# Reading an antibody interface on a RelE/StbE toxin

A glutamate projects from a helix of the target, a bacterial addiction module toxin of the RelE/StbE family, and the heavy-chain loops of the starting antibody Fv gather around it. All structures and binding outcomes here are computed, and none has been measured.

Target sequence: MELEWSTFAMADRETIFDYIEAESPQNAVLVDDRIETQIEMLVQFPESGRQGRVEGTRELVVELTPFIVAYRIEVDCVRILRVLNGAQQWPDVMPEDSAT

Starting design: VH: QVQLVQSGAEVKKPGSSVKVSCKASGGNFSKFIISWVRQAPGQGLEYLGEVFQLFDIINYNKKFKGRVTITADKSTSTAYMELSSLRSEDTAVYYCARSVPFSGYDYDNFAYWGQGTMVTVSS VL: DVVMTQSPLSLPVTLGQPASISCRSSQSIYESYGDSYLNWFQQRPGQSPRRLIYKVSNRDSGVPDRFSGSGSGTDFTLKISRVEAEDVGVYYCMQGLDGLFTFGQGTKLEIK

Modelled complex:
Amino acid sequence: MELEWSTFAMADRETIFDYIEAESPQNAVLVDDRIETQIEMLVQFPESGRQGRVEGTRELVVELTPFIVAYRIEVDCVRILRVLNGAQQWPDVMPEDSAT
Amino acid sequence: QVQLVQSGAEVKKPGSSVKVSCKASGGNFSKFIISWVRQAPGQGLEYLGEVFQLFDIINYNKKFKGRVTITADKSTSTAYMELSSLRSEDTAVYYCARSVPFSGYDYDNFAYWGQGTMVTVSS
Amino acid sequence: DVVMTQSPLSLPVTLGQPASISCRSSQSIYESYGDSYLNWFQQRPGQSPRRLIYKVSNRDSGVPDRFSGSGSGTDFTLKISRVEAEDVGVYYCMQGLDGLFTFGQGTKLEIK
């Protein structure tokens, strides 16, 4: 099973990166690593997300971030649809400089 | 202000490969999405794939999976599309196009286009 | 894949008259969690495509207001209120449902 990114999910990921980078380049990398690592786990465990708010989609809560990944399981891939700020609350534990 | 300049026309034999370049200027190349589209003579437009170097994402149209390789070189602000195992039906003008990701929730797809590269495959 | 079907494929028009180009998708192109991303392009003879309309109805900078886009769901339309000589070319619609791009087959606009 392969991972495919919609153009809109790519733009979402860049918007998130740029927003955090303006304040802390180190935190931007750390948060993006969390998003990437947890999305990559969907290749092995595609059903680990919850049922999405749009029919036929699923949502993965990205641990230690306020972000949710909207995705769809297709015959031969997991398609990443959007990366959204879906939480009303941020995790108390934001990434530190020494993480990775 | 954004410009995409492509490499020149090529004539190739069946079974060979072609690599077309697309040099970008006017912005931060690592944050560009560079897409590739072709147009056979007298035909419409066909999407091949794209590269987003910031996150090392490359998407391919599955119709061309295994024959198309898309890469980018940040140091030269240049994207590349290589098509292997060429056939006469691959004769087309190959375009690169750029998206502008600064619109927040709105994404500008195919806003800027290169001049095109004619690839002719003939025996 | 989402198939985009344009009609007509050939559109001869008298100068100053209106023109209308239809684009129909094989399925709804309403984006998951969002909008319909349907674009219109103009390709003048011997030139690269130029984007005219993005997100159904938004004109790009420098596009005359005689061009307008509309539609929803599966049915989309590009209108030119008064055709001018410079409008000669081929017009394409494109959809980007979930980042999978497909183009219509093109509509060749010609002056009678």

Binder residues carry H: for the heavy chain or L: for the light, and are numbered sequentially along each chain. Unprefixed residues belong to the target. Each mutant is made from the working design, the best so far, and its edits carry forward only if it scores above that design.

## The target helix and the loops around it

Problem: What follows from H:Lys31 to Arg in CDR-H1 together with H:Phe55 to Gln in CDR-H2?

Solution: Predicted binding is far weaker. H:Lys31 lies against Glu14 and forms salt bridges with Asp18 and Glu21, while H:Phe55 rests on Arg13, Glu14, Phe17 and Asp32. Arginine keeps the charge and glutamine gives up the ring, but the mutant cannot be placed reliably, and neither edit can be blamed alone.

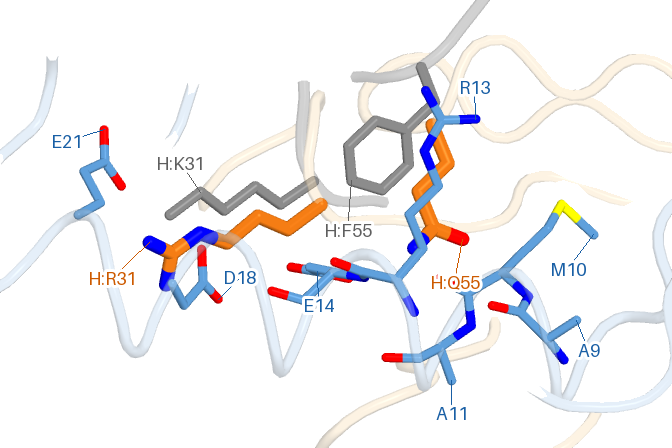
H:Lys31 to Arg and H:Phe55 to Gln are laid onto the earlier pose, with old side chains gray, new ones orange, and target residues including Arg13, Glu14, Asp18 and Glu21 blue. Each close-up shows one of several predicted models, with close polar atoms joined by dashes; the text goes by what most predictions agree on, which may be fewer bonds.

Problem: How does L:Gly99 to Gln fare in CDR-L3?

Solution: It is predicted to be harmful. The glycine only brushes Ser6, Thr7 and Phe8. A side chain may crowd this spot or restrict the loop, though the mutant's placement is too uncertain to tell.

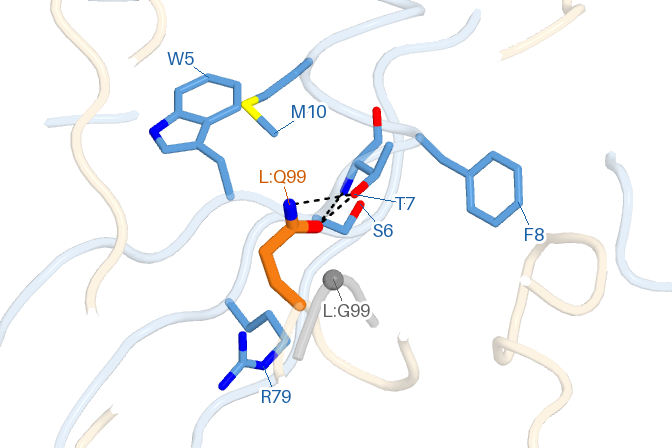
L:Gly99 to Gln is shown near Ser6, Thr7, Phe8 and Arg79.

Problem: What happens in CDR-H2 with H:Phe52 to Asn and H:Ile57 to Val?

Solution: The pair scores below the working design. H:Phe52 covers Met10 and Glu14, and H:Ile57 meets Trp5 and Met10. No dependable structure emerges, but both replacements are smaller and plausibly leave the nonpolar Met10 less well covered.

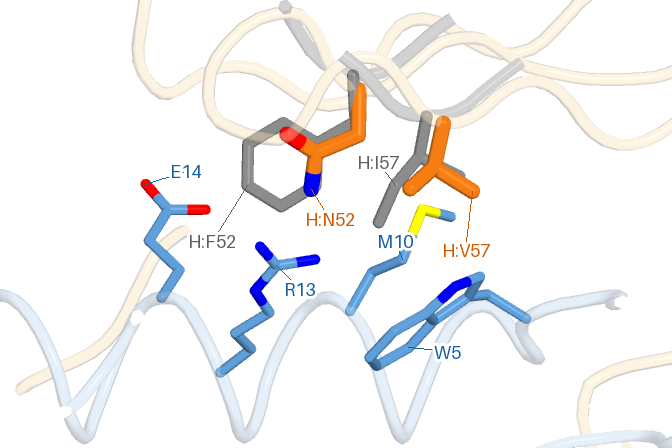
H:Phe52 to Asn and H:Ile57 to Val appear with Trp5, Met10, Arg13 and Glu14.

Problem: What does H:Lys31 to Tyr do?

Solution: It is predicted to be severely damaging. A neutral tyrosine cannot replace the salt bridges to Asp18 and Glu21. That is a likely cause, although the new contacts remain unresolved.

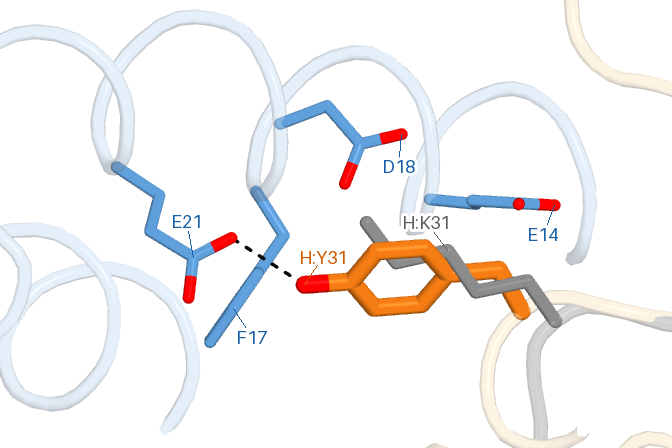
H:Lys31 to Tyr is drawn beside Glu14, Phe17, Asp18 and Glu21.

Problem: How does H:Phe52 to Ile compare?

Solution: Predicted binding is weaker, and the pose is uncertain. Isoleucine is still hydrophobic, which suggests that Met10 and Glu14 are better served by the reach and flat face of a ring.

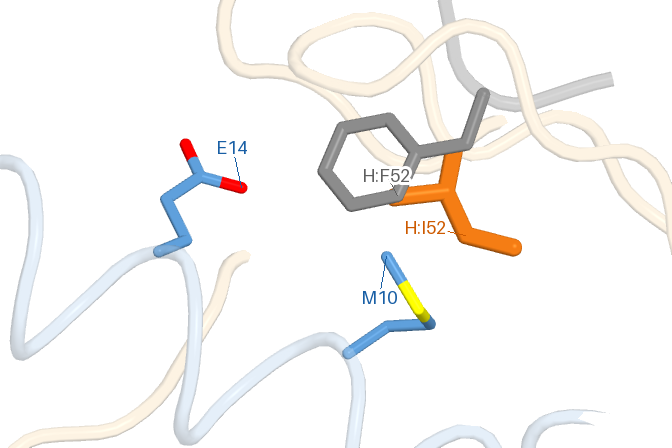
H:Phe52 to Ile is shown with Met10 and Glu14.

Problem: What is the effect of H:Leu54 to Lys in CDR-H2?

Solution: The edit is predicted to be advantageous and joins the working design. Leucine touches only Glu14. Lysine keeps that contact, reaches Phe17 and forms salt bridges with Glu14 and Asp18. Its hydrocarbon stem and positive tip appear to suit a surface where a ring sits among acids.

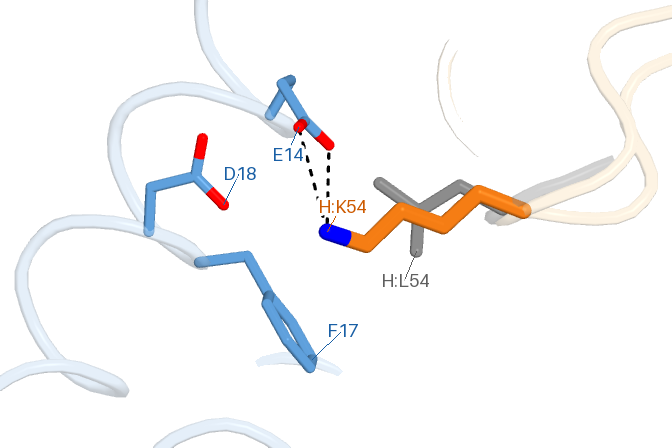
H:Leu54 to Lys appears with Glu14, Phe17 and Asp18.

Problem: With H:Lys54 in place, what comes of H:Lys31 to Asn?

Solution: The mutant scores far below the working design. H:Lys31 lies along Glu14 and pairs with Asp18, whereas the short, neutral asparagine yields no trustworthy pose. The added lysine apparently cannot stand in for this one.

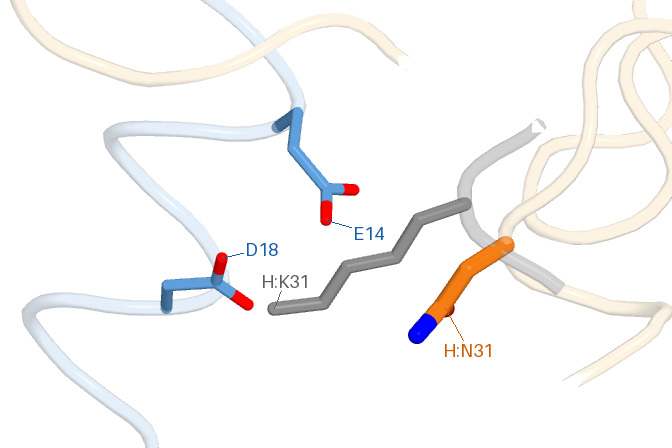
H:Lys31 to Asn is drawn with Glu14 and Asp18.

## The CDR3 loops near Thr7 and Phe8

Problem: What results from H:Phe102 to Met in CDR-H3 with L:Phe101 to Tyr in CDR-L3?

Solution: Predicted binding is stronger, and both edits are kept. H:Phe102 only grazes Thr15, but the flexible methionine settles against Thr7 and Phe8, with a backbone hydrogen bond to Thr7. L:Phe101 skims Thr7, and its replacement has no lasting contact.

The binder shifts, bringing H:Pro101 onto Met10 and CDR-L1 onto Glu96, while the salt bridge from H:Lys54 to Glu14 and the hydrogen bond from H:Asn59 to Trp5 lapse. Methionine has the more visible role, but the credit belongs to the pair.

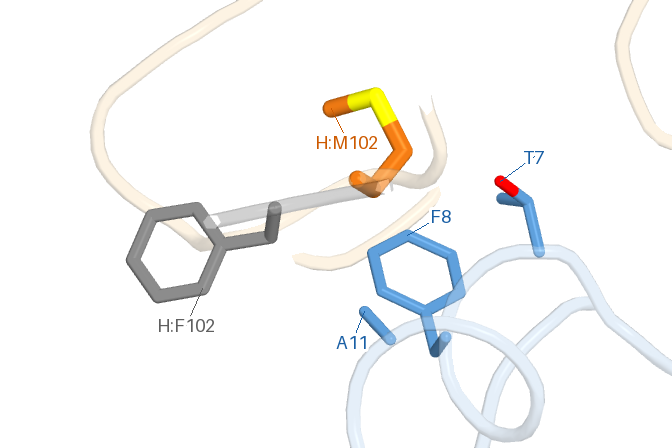
H:Phe102 to Met is shown beside Thr7, Phe8 and Ala11.

## CDR-H2 beside Phe17

Problem: How does H:Phe55 to Gln fare alone?

Solution: It is predicted to be harmful. In a shifted pose, glutamine makes hydrogen bonds to Glu14 and the Met10 backbone and stays against Arg13, but leaves Phe17 and Asp32. H:Met102 also loses Thr7. The new polar bonds seem a poor exchange for the ring's packing.

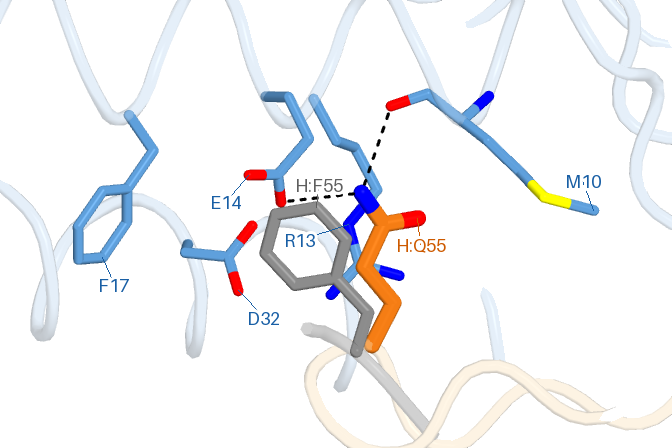
H:Phe55 to Gln appears with Met10, Arg13, Glu14, Phe17 and Asp32.

Problem: What does H:Lys54 to Leu do in this background?

Solution: Predicted binding is much weaker. Leucine retains Glu14 but loses Phe17 and the Asp18 salt bridge, and the binder moves, pulling H:Met102 off Thr7. Both directions of this swap thus point to the value of a long, positive side chain.

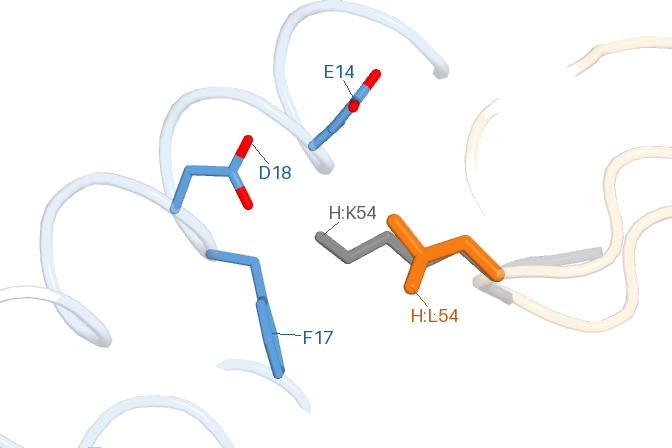
H:Lys54 to Leu is drawn with Glu14, Phe17 and Asp18.

Problem: What about H:Phe55 to Asp?

Solution: It is predicted to be highly damaging. No reliable pose is found, but aspartate would remove the ring and put a negative charge near Glu14 and Asp32, which probably repel it.

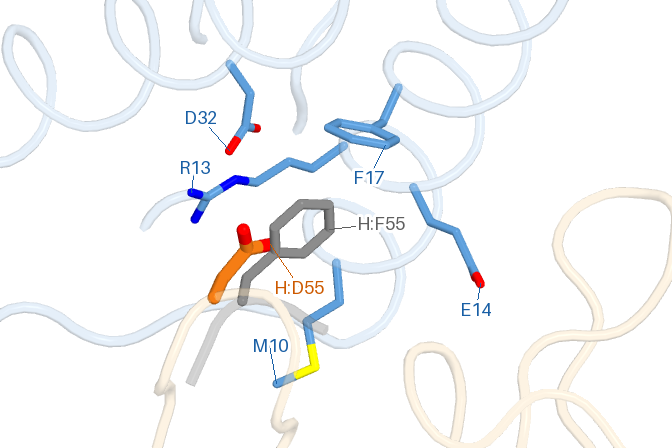
H:Phe55 to Asp is laid onto the earlier pose near Arg13, Glu14, Phe17 and Asp32.

Problem: And H:Phe55 to Lys?

Solution: This mutant also scores far below the working design. Lysine finds no stable partner, and the altered pose loses the hydrogen bond from H:Met102 to Thr7. Despite the nearby acids, this position seems to need packing more than charge, and Arg13 may repel a lysine.

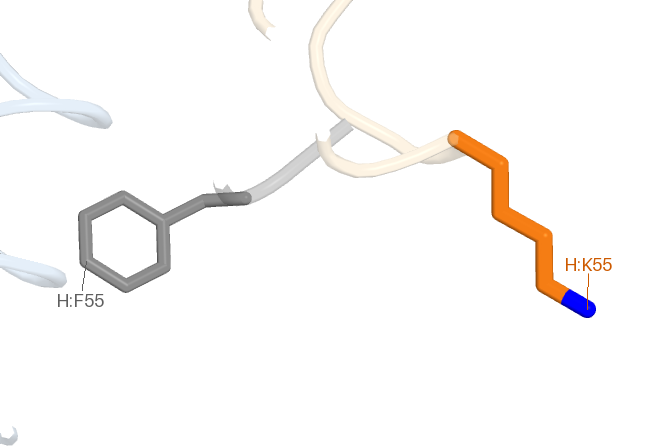
H:Phe55 to Lys is shown with the old binder laid onto the new pose and no target residue close enough to draw.

## The light-chain rim

Problem: What changes with L:Tyr30 to Lys in CDR-L1?

Solution: The edit is predicted to be harmless but brings no clear gain, so tyrosine stays. L:Tyr30 leans on Glu96, near the target's C terminus. Lysine makes no persistent contact despite its complementary charge, and L:Ser32 moves its hydrogen bond from the backbone of Glu96 to that of Met94.

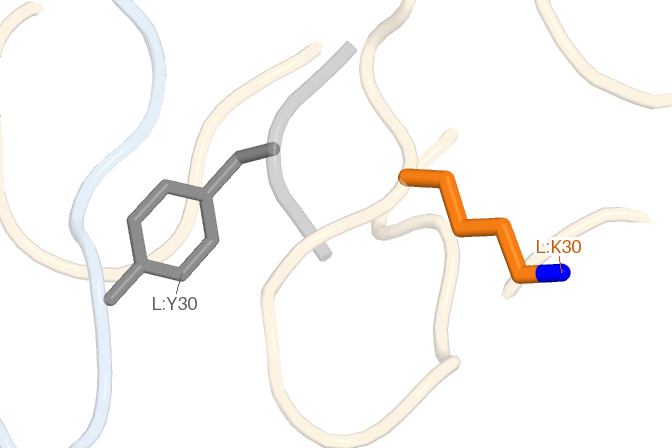
L:Tyr30 to Lys is shown with the old binder laid onto the new pose and no target residue in drawing range.

Problem: How does L:Leu100 to Pro fare in CDR-L3?

Solution: It is predicted to be helpful and is carried forward. Neither residue holds a steady target contact here, so direct contacts do not explain the gain. As the pose adjusts, L:Glu31 and L:Tyr37 meet Phe8, H:Asn59 regains the Trp5 backbone, and CDR-L1 releases Glu96. Proline may act by constraining the loop's shape.

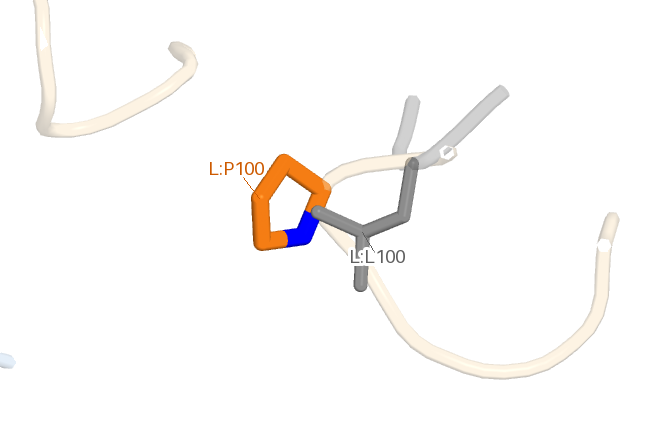
L:Leu100 to Pro appears with no target residue near enough to draw.

## The heavy chain around Met10

Problem: What follows from H:Glu50 to Tyr at the start of CDR-H2?

Solution: Predicted binding is far weaker. The glutamate makes only glancing contact with Met10, too little to account for the loss. A bulky ring might disturb neighbouring binder residues, but no credible pose is available to check this.

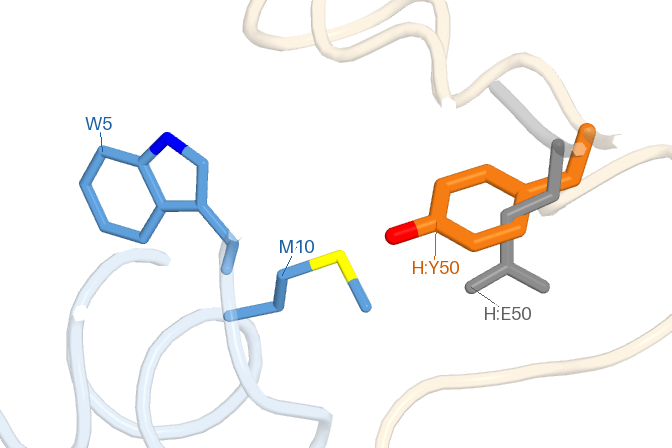
H:Glu50 to Tyr is drawn with Trp5 and Met10.

Problem: What is the result of H:Phe55 to Val with H:Met102 to Thr?

Solution: Together they score below the working design. Valine keeps Arg13, Phe17 and Asp32 but loses Glu14. Threonine keeps Thr7 and the backbone hydrogen bond but loses Phe8, which L:Leu97 also leaves. Either smaller side chain could contribute through reduced packing.

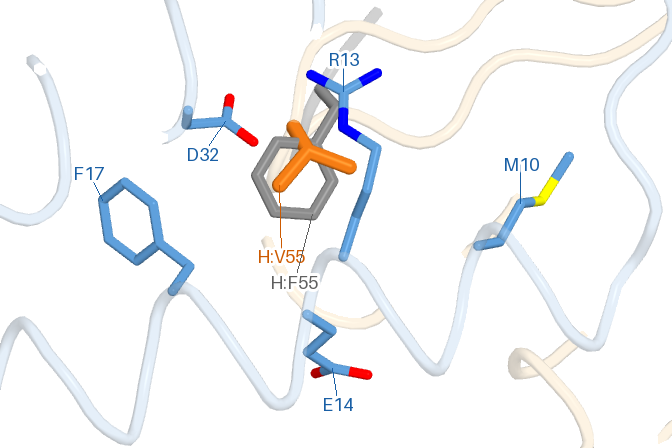
H:Phe55 to Val is shown among Met10, Arg13, Glu14, Phe17 and Asp32.

Problem: What happens when H:Phe55 to Gln accompanies H:Pro101 to His in CDR-H3?

Solution: The combination is predicted to be very damaging. Glutamine again trades Phe17 and Asp32 for hydrogen bonds. H:Pro101 sits against Met10 and Ala11, whereas histidine holds no contact, and the shifted binder draws H:Met102 away from Phe8. The drop exceeds that for glutamine alone, but the background differs, so histidine's share is uncertain.

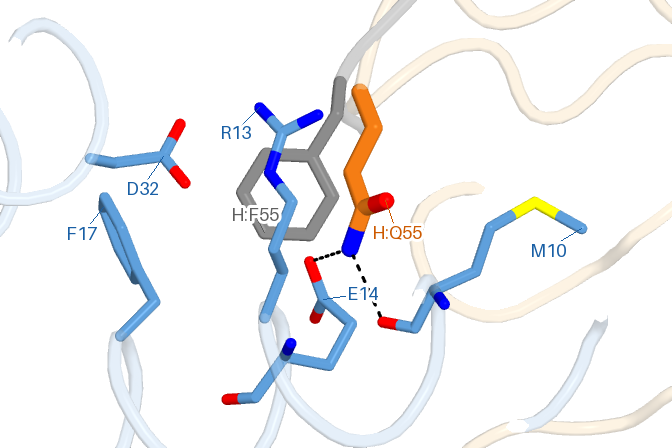
H:Phe55 to Gln is drawn with Met10, Arg13, Glu14, Phe17 and Asp32.

## What the site wants from a binder

The best design carries H:Leu54 to Lys, H:Phe102 to Met, L:Leu100 to Pro and L:Phe101 to Tyr. It scores far above the start, and its interface is predicted with confidence.

Final design: VH: QVQLVQSGAEVKKPGSSVKVSCKASGGNFSKFIISWVRQAPGQGLEYLGEVFQKFDIINYNKKFKGRVTITADKSTSTAYMELSSLRSEDTAVYYCARSVPMSGYDYDNFAYWGQGTMVTVSS VL: DVVMTQSPLSLPVTLGQPASISCRSSQSIYESYGDSYLNWFQQRPGQSPRRLIYKVSNRDSGVPDRFSGSGSGTDFTLKISRVEAEDVGVYYCMQGLDGPYTFGQGTKLEIK

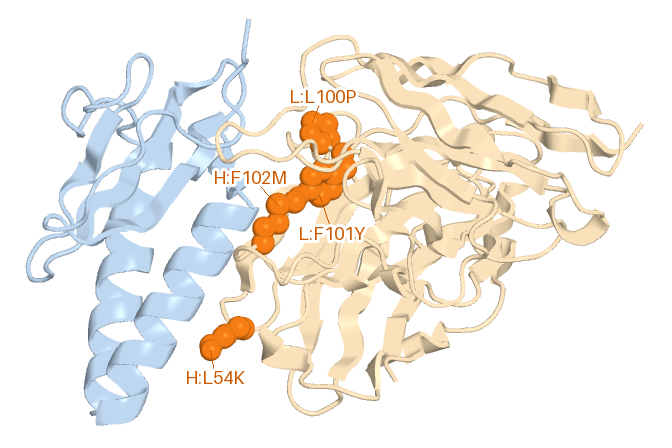
The final complex shows the target in pale blue and the binder in pale orange, with side chains that differ from the start as orange spheres.

The predictions favor lysines facing the acidic Glu14 and Asp18, supplied by H:Lys31 and H:Lys54. Beside them they favor aromatic rings, with H:Phe52 over Met10 and Glu14, and H:Phe55 across Arg13, Glu14, Phe17 and Asp32. Nonpolar H:Ile33, H:Ile57 and H:Pro101 surround Met10.

At Thr7 and Phe8, the preferred model uses the long, flexible H:Met102, introduced together with L:Tyr101, and adds light-chain packing on Phe8. CDR-L3 does best with L:Pro100 next to L:Gly99, whose backbone bonds to Arg79.

The predictions argue against neutralizing either lysine, replacing the CDR-H2 rings with smaller or polar groups, and adding bulk at H:Glu50 or L:Gly99. They reward positive charge only in particular places: lysine is favored at H:54 and strongly disfavored next door at H:55.